Engineer: A tyrosine near the start of the target chain is the only aromatic side chain in a site made of strands and loops. The target is large ribosomal subunit protein bL21, or possibly one domain of it: MYAVLQSGGKQHRVSEGQTVRLEKLDIATGETVEFDQVMMIANGDDIQIGGPFVTGGKITAEVVAHGRGDKVMIVKFRRRKYFRKHQGHRQWFTDVKITGIGA

The starting design is a 65-residue minibinder: SDDIEEQFLETYKIIIITIAENIAGGKPGEKGEITVEEALKNPKVKKKAKKVYKEMYKKFKEAQN

A model of the two together, with the target as the first chain:
Amino acid sequence: MYAVLQSGGKQHRVSEGQTVRLEKLDIATGETVEFDQVMMIANGDDIQIGGPFVTGGKITAEVVAHGRGDKVMIVKFRRRKYFRKHQGHRQWFTDVKITGIGA
Amino acid sequence: SDDIEEQFLETYKIIIITIAENIAGGKPGEKGEITVEEALKNPKVKKKAKKVYKEMYKKFKEAQN
């Protein structure tokens, strides 16, 4: 069974048991999250299409981890950090394991 | 004509690719492996894509209120 969910302004193609990396969610590791922004559900030949979201569509997942990119190599600019380089920001992600897809 | 039409097109492309991979029994992977053009070469995919387009277009228009 496959589905397309929308999270963080992006569409993600997912299946049950898959671990998917999403933009940061404010949900603790080990907790369950439900997504209601489900754009499509495919169960074999039976395909449900949203406009844009499937009515009653739901994807359940468990938060596996949170993280971000590795350390930034900007040590040389410590004194002038605010002058040029501090405008960047780190991207946080949340890994979730898909536990259920249904409508 | 702004992001609404773009959202429709992007969603439709993802759905076509998902249909093609489901029929082939392939892995749903995070990598985009097949193009829409390649997916539509399969007659089964093409037939489902036409049905999907009609239903999706109808629902898209209803959501525009």

Analyst: Every structure and every shift in binding here is computed, with no measurement to confirm it. Each step mutates the template, meaning the best binder so far.

Engineer: What about I14N/I16T in the binder's first helix, with K27E in a loop?

Analyst: The starting design has no reliable placement, so the old contacts are unknown. Computed binding goes up sharply, making this the template. N14 lies against target V4 and R13 and hydrogen-bonds to Q11, E27 touches target Q18, and T16 has no lasting contact. Trading a hydrophobic side chain for an amide may help position the helix, but this step cannot apportion credit.

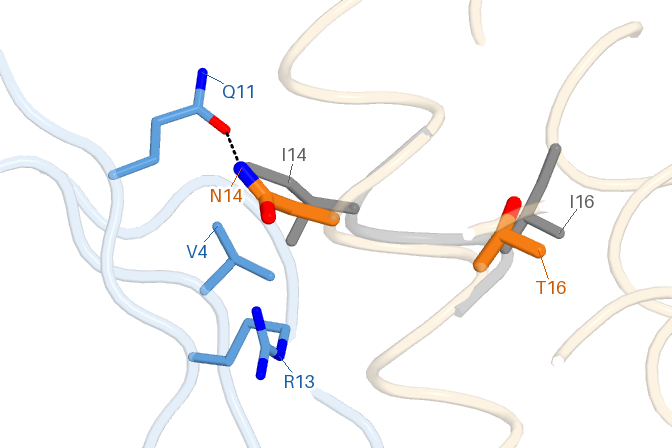
I14N/I16T near target V4, Q11 and R13, with old side chains gray, new ones orange and target residues blue. The close-ups each come from a single predicted structure, whose polar contacts are dashed; only those that persist from model to model count as bonds in the text.

Engineer: N22Y? This first-helix asparagine touches target Y2 and A42 and hydrogen-bonds to the G44 backbone.

Analyst: A large predicted loss, leaving no dependable binding position. The ring is probably too bulky to stand in for the amide.

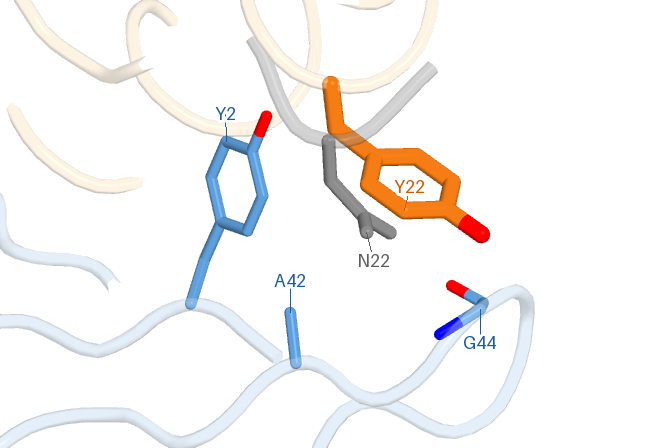
N22Y with target Y2, A42 and G44.

Engineer: And E10A/E55H/K59L? E10 touches target Q11. In the third helix, E55 meets target I49, while K59 hydrogen-bonds to the I49 backbone and touches G51.

Analyst: That variant is predicted to bind far more weakly and cannot be placed reliably. Leucine's side chain cannot donate lysine's hydrogen bond, which may matter, but any of the mutations could be responsible.

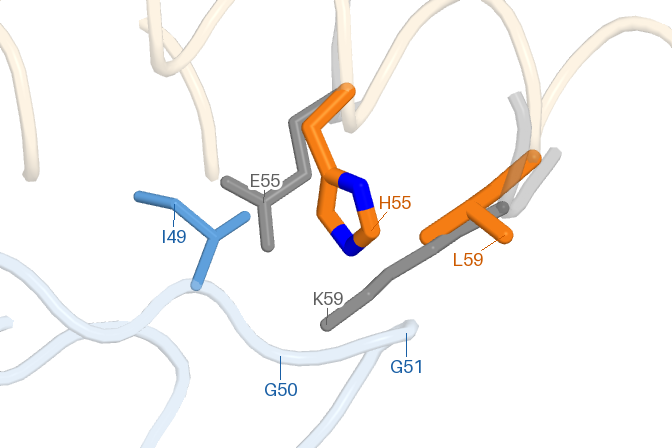
K59L and E55H laid onto the template's pose, with target I49, G50 and G51.

Engineer: What does E55A do alone, where the glutamate rests against target I49?

Analyst: Computed binding goes down. A55 has no consistent contact, suggesting that glutamate's carbon chain covers a hydrophobic surface alanine cannot reach.

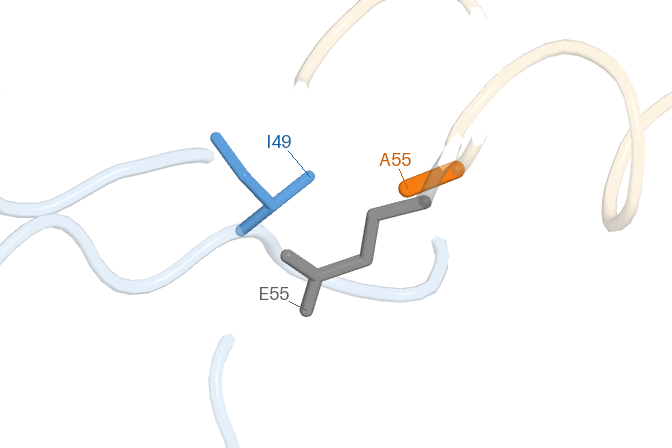
E55A with target I49.

Engineer: How about N22Q, at the asparagine that meets target Y2, A42 and the G44 backbone?

Analyst: It is predicted to bind more tightly and becomes the template. Q22 keeps those interactions and also nestles against G44, while the backbone of binder P28 gains a hydrogen bond to target Q18. The extra methylene seems to improve the fit while preserving the amide.

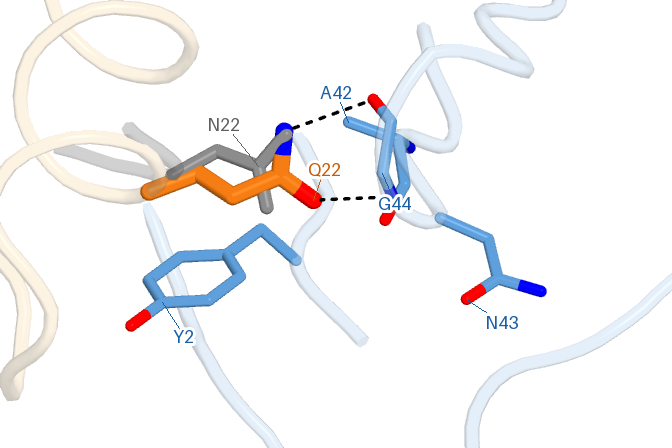
N22Q with target Y2, A42, N43 and G44.

Engineer: Then Q22N/E27K/P28K? Q22 touches target Y2, A42 and G44, and E27 touches Q18. P28 lies across target Y2, R13, V14 and S15, with that backbone bond to Q18.

Analyst: Computed binding goes down steeply. N22 retains its hydrogen bond but fits less closely against G44, and neither lysine holds a contact. Losing the rigid, well-seated proline plausibly adds to the cost of shortening Q22, though its share is not isolated.

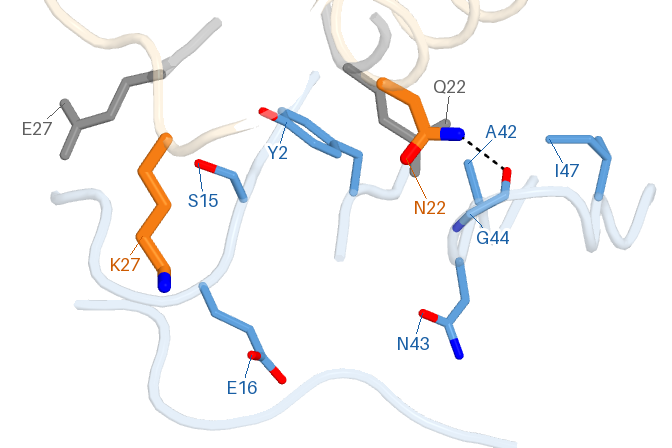
Q22N/E27K with target Y2, S15, E16, A42, N43, G44 and I47.

Engineer: What if E27K comes alone, at the loop position touching target Q18?

Analyst: Predicted binding is about level, so the template stays. K27 still touches Q18 and hydrogen-bonds to the target's G17 backbone. Either charge seems acceptable, which points to the other mutations for the previous loss.

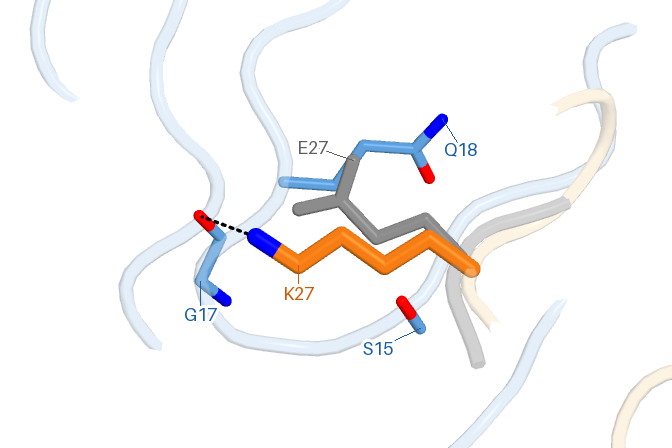
E27K with target S15, G17 and Q18.

Engineer: M56Y? That third-helix methionine only grazes target I49.

Analyst: The result is a predicted loss. Y56 makes fuller contact with I49, so the contacts do not explain it.

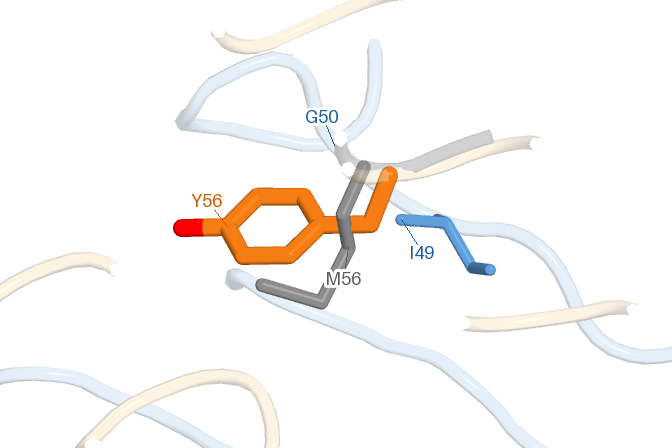
M56Y with target I49 and G50.

Engineer: And F60W, in the same helix, where phenylalanine has no lasting target contact?

Analyst: A predicted gain, and W60 joins the template. It rests against target M39, G51 and P52 and hydrogen-bonds to the G50 backbone. Binder M56 settles against I49, although Q22 loses touch with A42 and K59 with G51. The indole probably helps by offering both a broader surface and an NH donor.

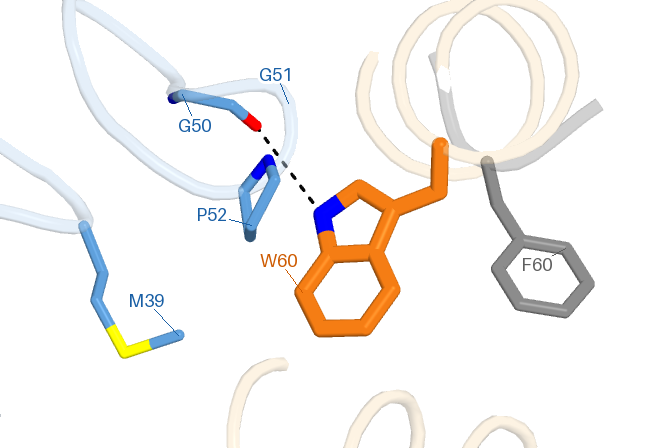
F60W with target M39, G50, G51 and P52.

Engineer: What about E10S, shortening the side chain that lies against target Q11?

Analyst: Computed binding hardly moves, and E10 stays. Serine only brushes Q11, so that contact appears to contribute little.

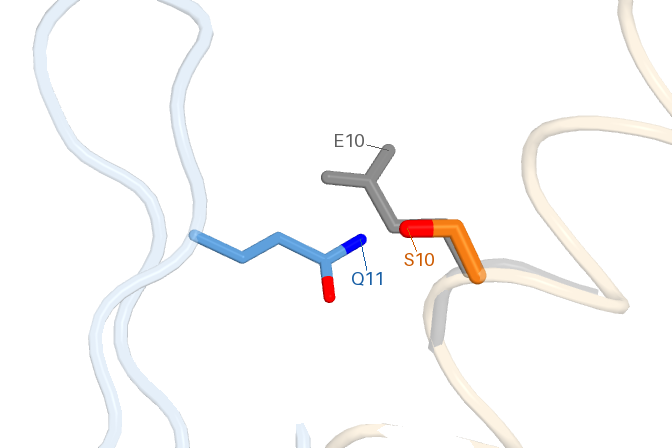
E10S with target Q11.

Engineer: E55L, again at the glutamate beside target I49?

Analyst: No appreciable change is predicted, and it is not adopted. Leucine keeps the I49 contact, while binder Q22 regains A42 and P28 loses S15. Set beside the alanine result, this suggests that reach matters more than charge.

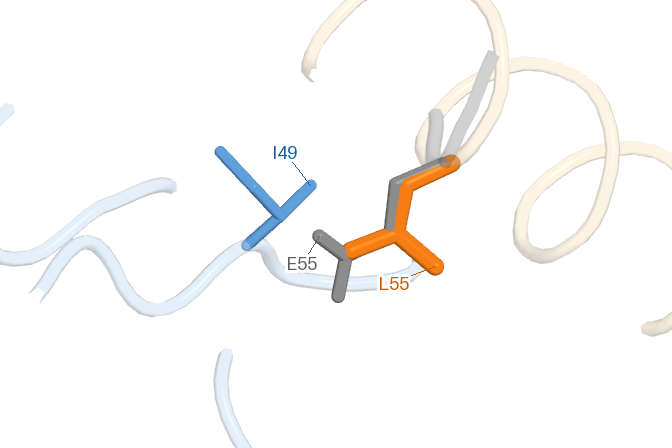
E55L with target I49.

Engineer: How does W60N fare? The tryptophan covers target M39, G51 and P52 and bonds to the G50 backbone.

Analyst: The design is predicted to bind much more weakly. N60 makes no sustained contact, and binder T11 and M56 lose M39 and I49 respectively. Asparagine can donate a hydrogen bond, but apparently lacks the necessary reach and surface.

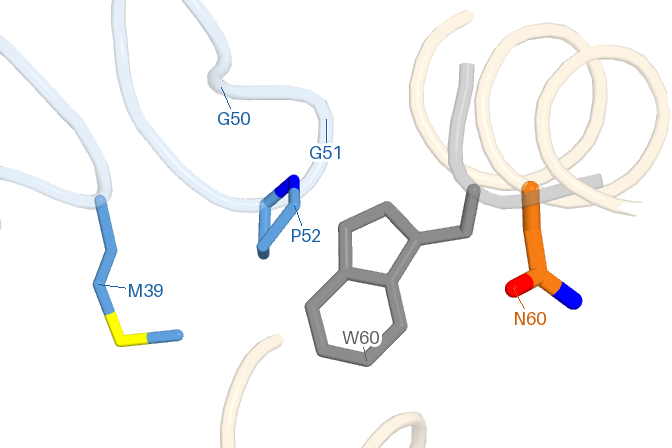
W60N with target M39, G50, G51 and P52.

Engineer: K48E? This third-helix lysine forms a salt bridge with target D45.

Analyst: Computed binding is essentially unchanged, and K48 remains. E48 loses the bridge and just skims target I47. Perhaps water competes well enough that the charge pair is worth little.

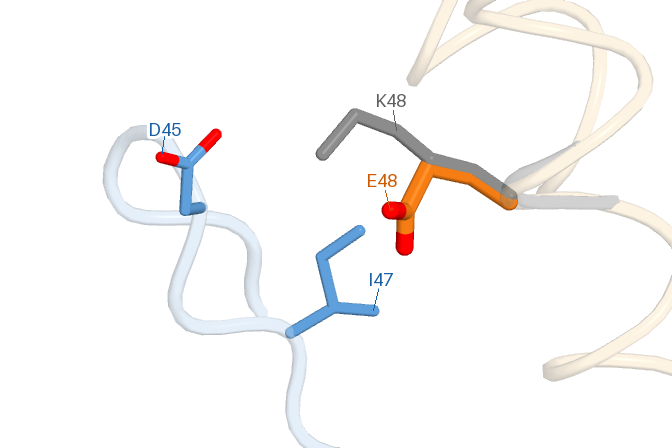
K48E with target D45 and I47.

Engineer: And I17T/Q22N/E27Q? I17, in the first helix, leans on target R13. Q22 touches Y2 and G44, bonding to the latter's backbone, and E27 meets Q18.

Analyst: Together they give a predicted loss. T17 scarcely reaches R13, N22 keeps its hydrogen bond but shifts its packing from G44 to A42, and Q27 still meets Q18. Asparagine at 22 already compares poorly with glutamine, so the smaller residue at 17 need not be the cause.

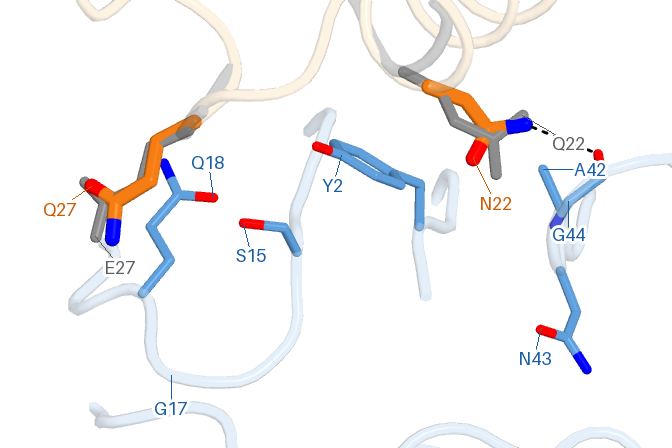
Q22N/E27Q with target Y2, S15, G17, Q18, A42, N43 and G44.

Engineer: What about T18L, at the first-helix threonine touching target Y2 and M40?

Analyst: Predicted binding stays much the same, so T18 is kept. Leucine also reaches target A3 and R13, and binder N14 gains a hydrogen bond to R13. There seems to be room here, but the added contacts bring no clear benefit.

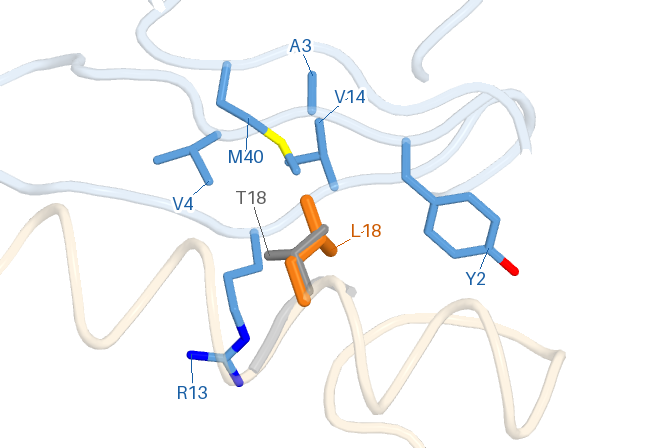
T18L with target Y2, A3, V4, R13, V14 and M40.

Engineer: I15V? That first-helix isoleucine sits against target M40 and I49.

Analyst: Neither a gain nor a loss is predicted, and the template stands. Valine keeps both partners, while binder Q22 picks up A42, and K48 and V52 pick up I47. Either branched hydrophobic side chain appears to suit this patch.

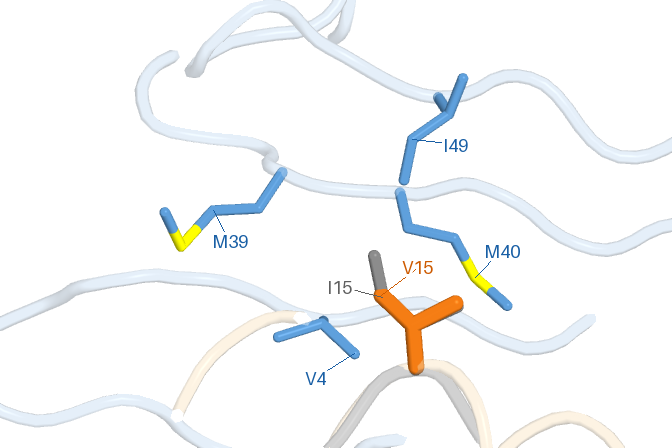
I15V with target V4, M39, M40 and I49.

Engineer: And N14I? The asparagine lies against target V4 and R13 and hydrogen-bonds to Q11.

Analyst: Computed binding goes down a long way. Isoleucine touches those same residues, but its side chain cannot hydrogen-bond. Binder T11 also loses its bond to Q11, E10 loses Q11 and I17 loses R13, while T18 gains R13. The amide likely holds this part of the helix in register, which suggests it matters to the first step's predicted gain.

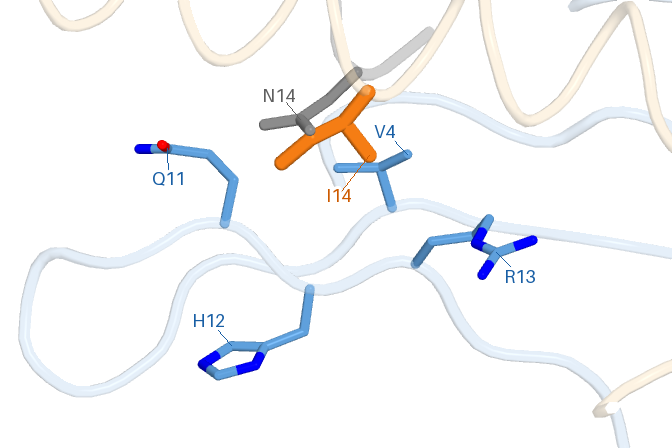
N14I with target V4, Q11, H12 and R13.

Engineer: Which design comes out best overall?

Analyst: The template carrying I14N/I16T/N22Q/K27E/F60W. It has a confidently modelled interface and is predicted to bind far more tightly than the start. Its sequence is: SDDIEEQFLETYKNITITIAEQIAGGEPGEKGEITVEEALKNPKVKKKAKKVYKEMYKKWKEAQN

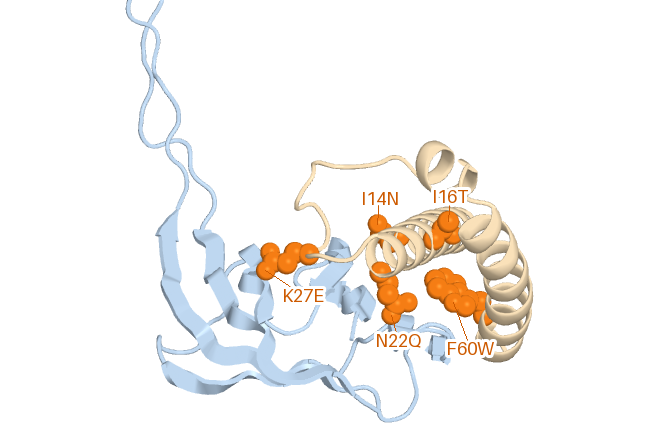
The whole final complex, with the target pale blue, the binder pale orange and side chains that differ from the start as orange spheres.

Engineer: So what does this target want from a binder?

Analyst: The predictions favor side chains that combine a close fit with a hydrogen bond: asparagine at binder position 14 for target Q11, glutamine at 22 for Y2 and the G44 backbone, and tryptophan at 60 for M39 and the G50 to P52 loop. Around target I49, they favor a branched hydrophobic residue at 15 and enough reach at 55, from glutamate or leucine.

Binder P28, I17 and K59 look worth keeping, though they change only alongside other mutations. The salt bridges from binder E21 and E33 to target R13 are modelled but untested. Positions 10, 18, 27 and 48 tolerate the single substitutions tried.

The predictions argue against isoleucine at 14, tyrosine at 22 or 56, alanine at 55 and asparagine at 60. Extra contact alone does not reliably raise computed binding.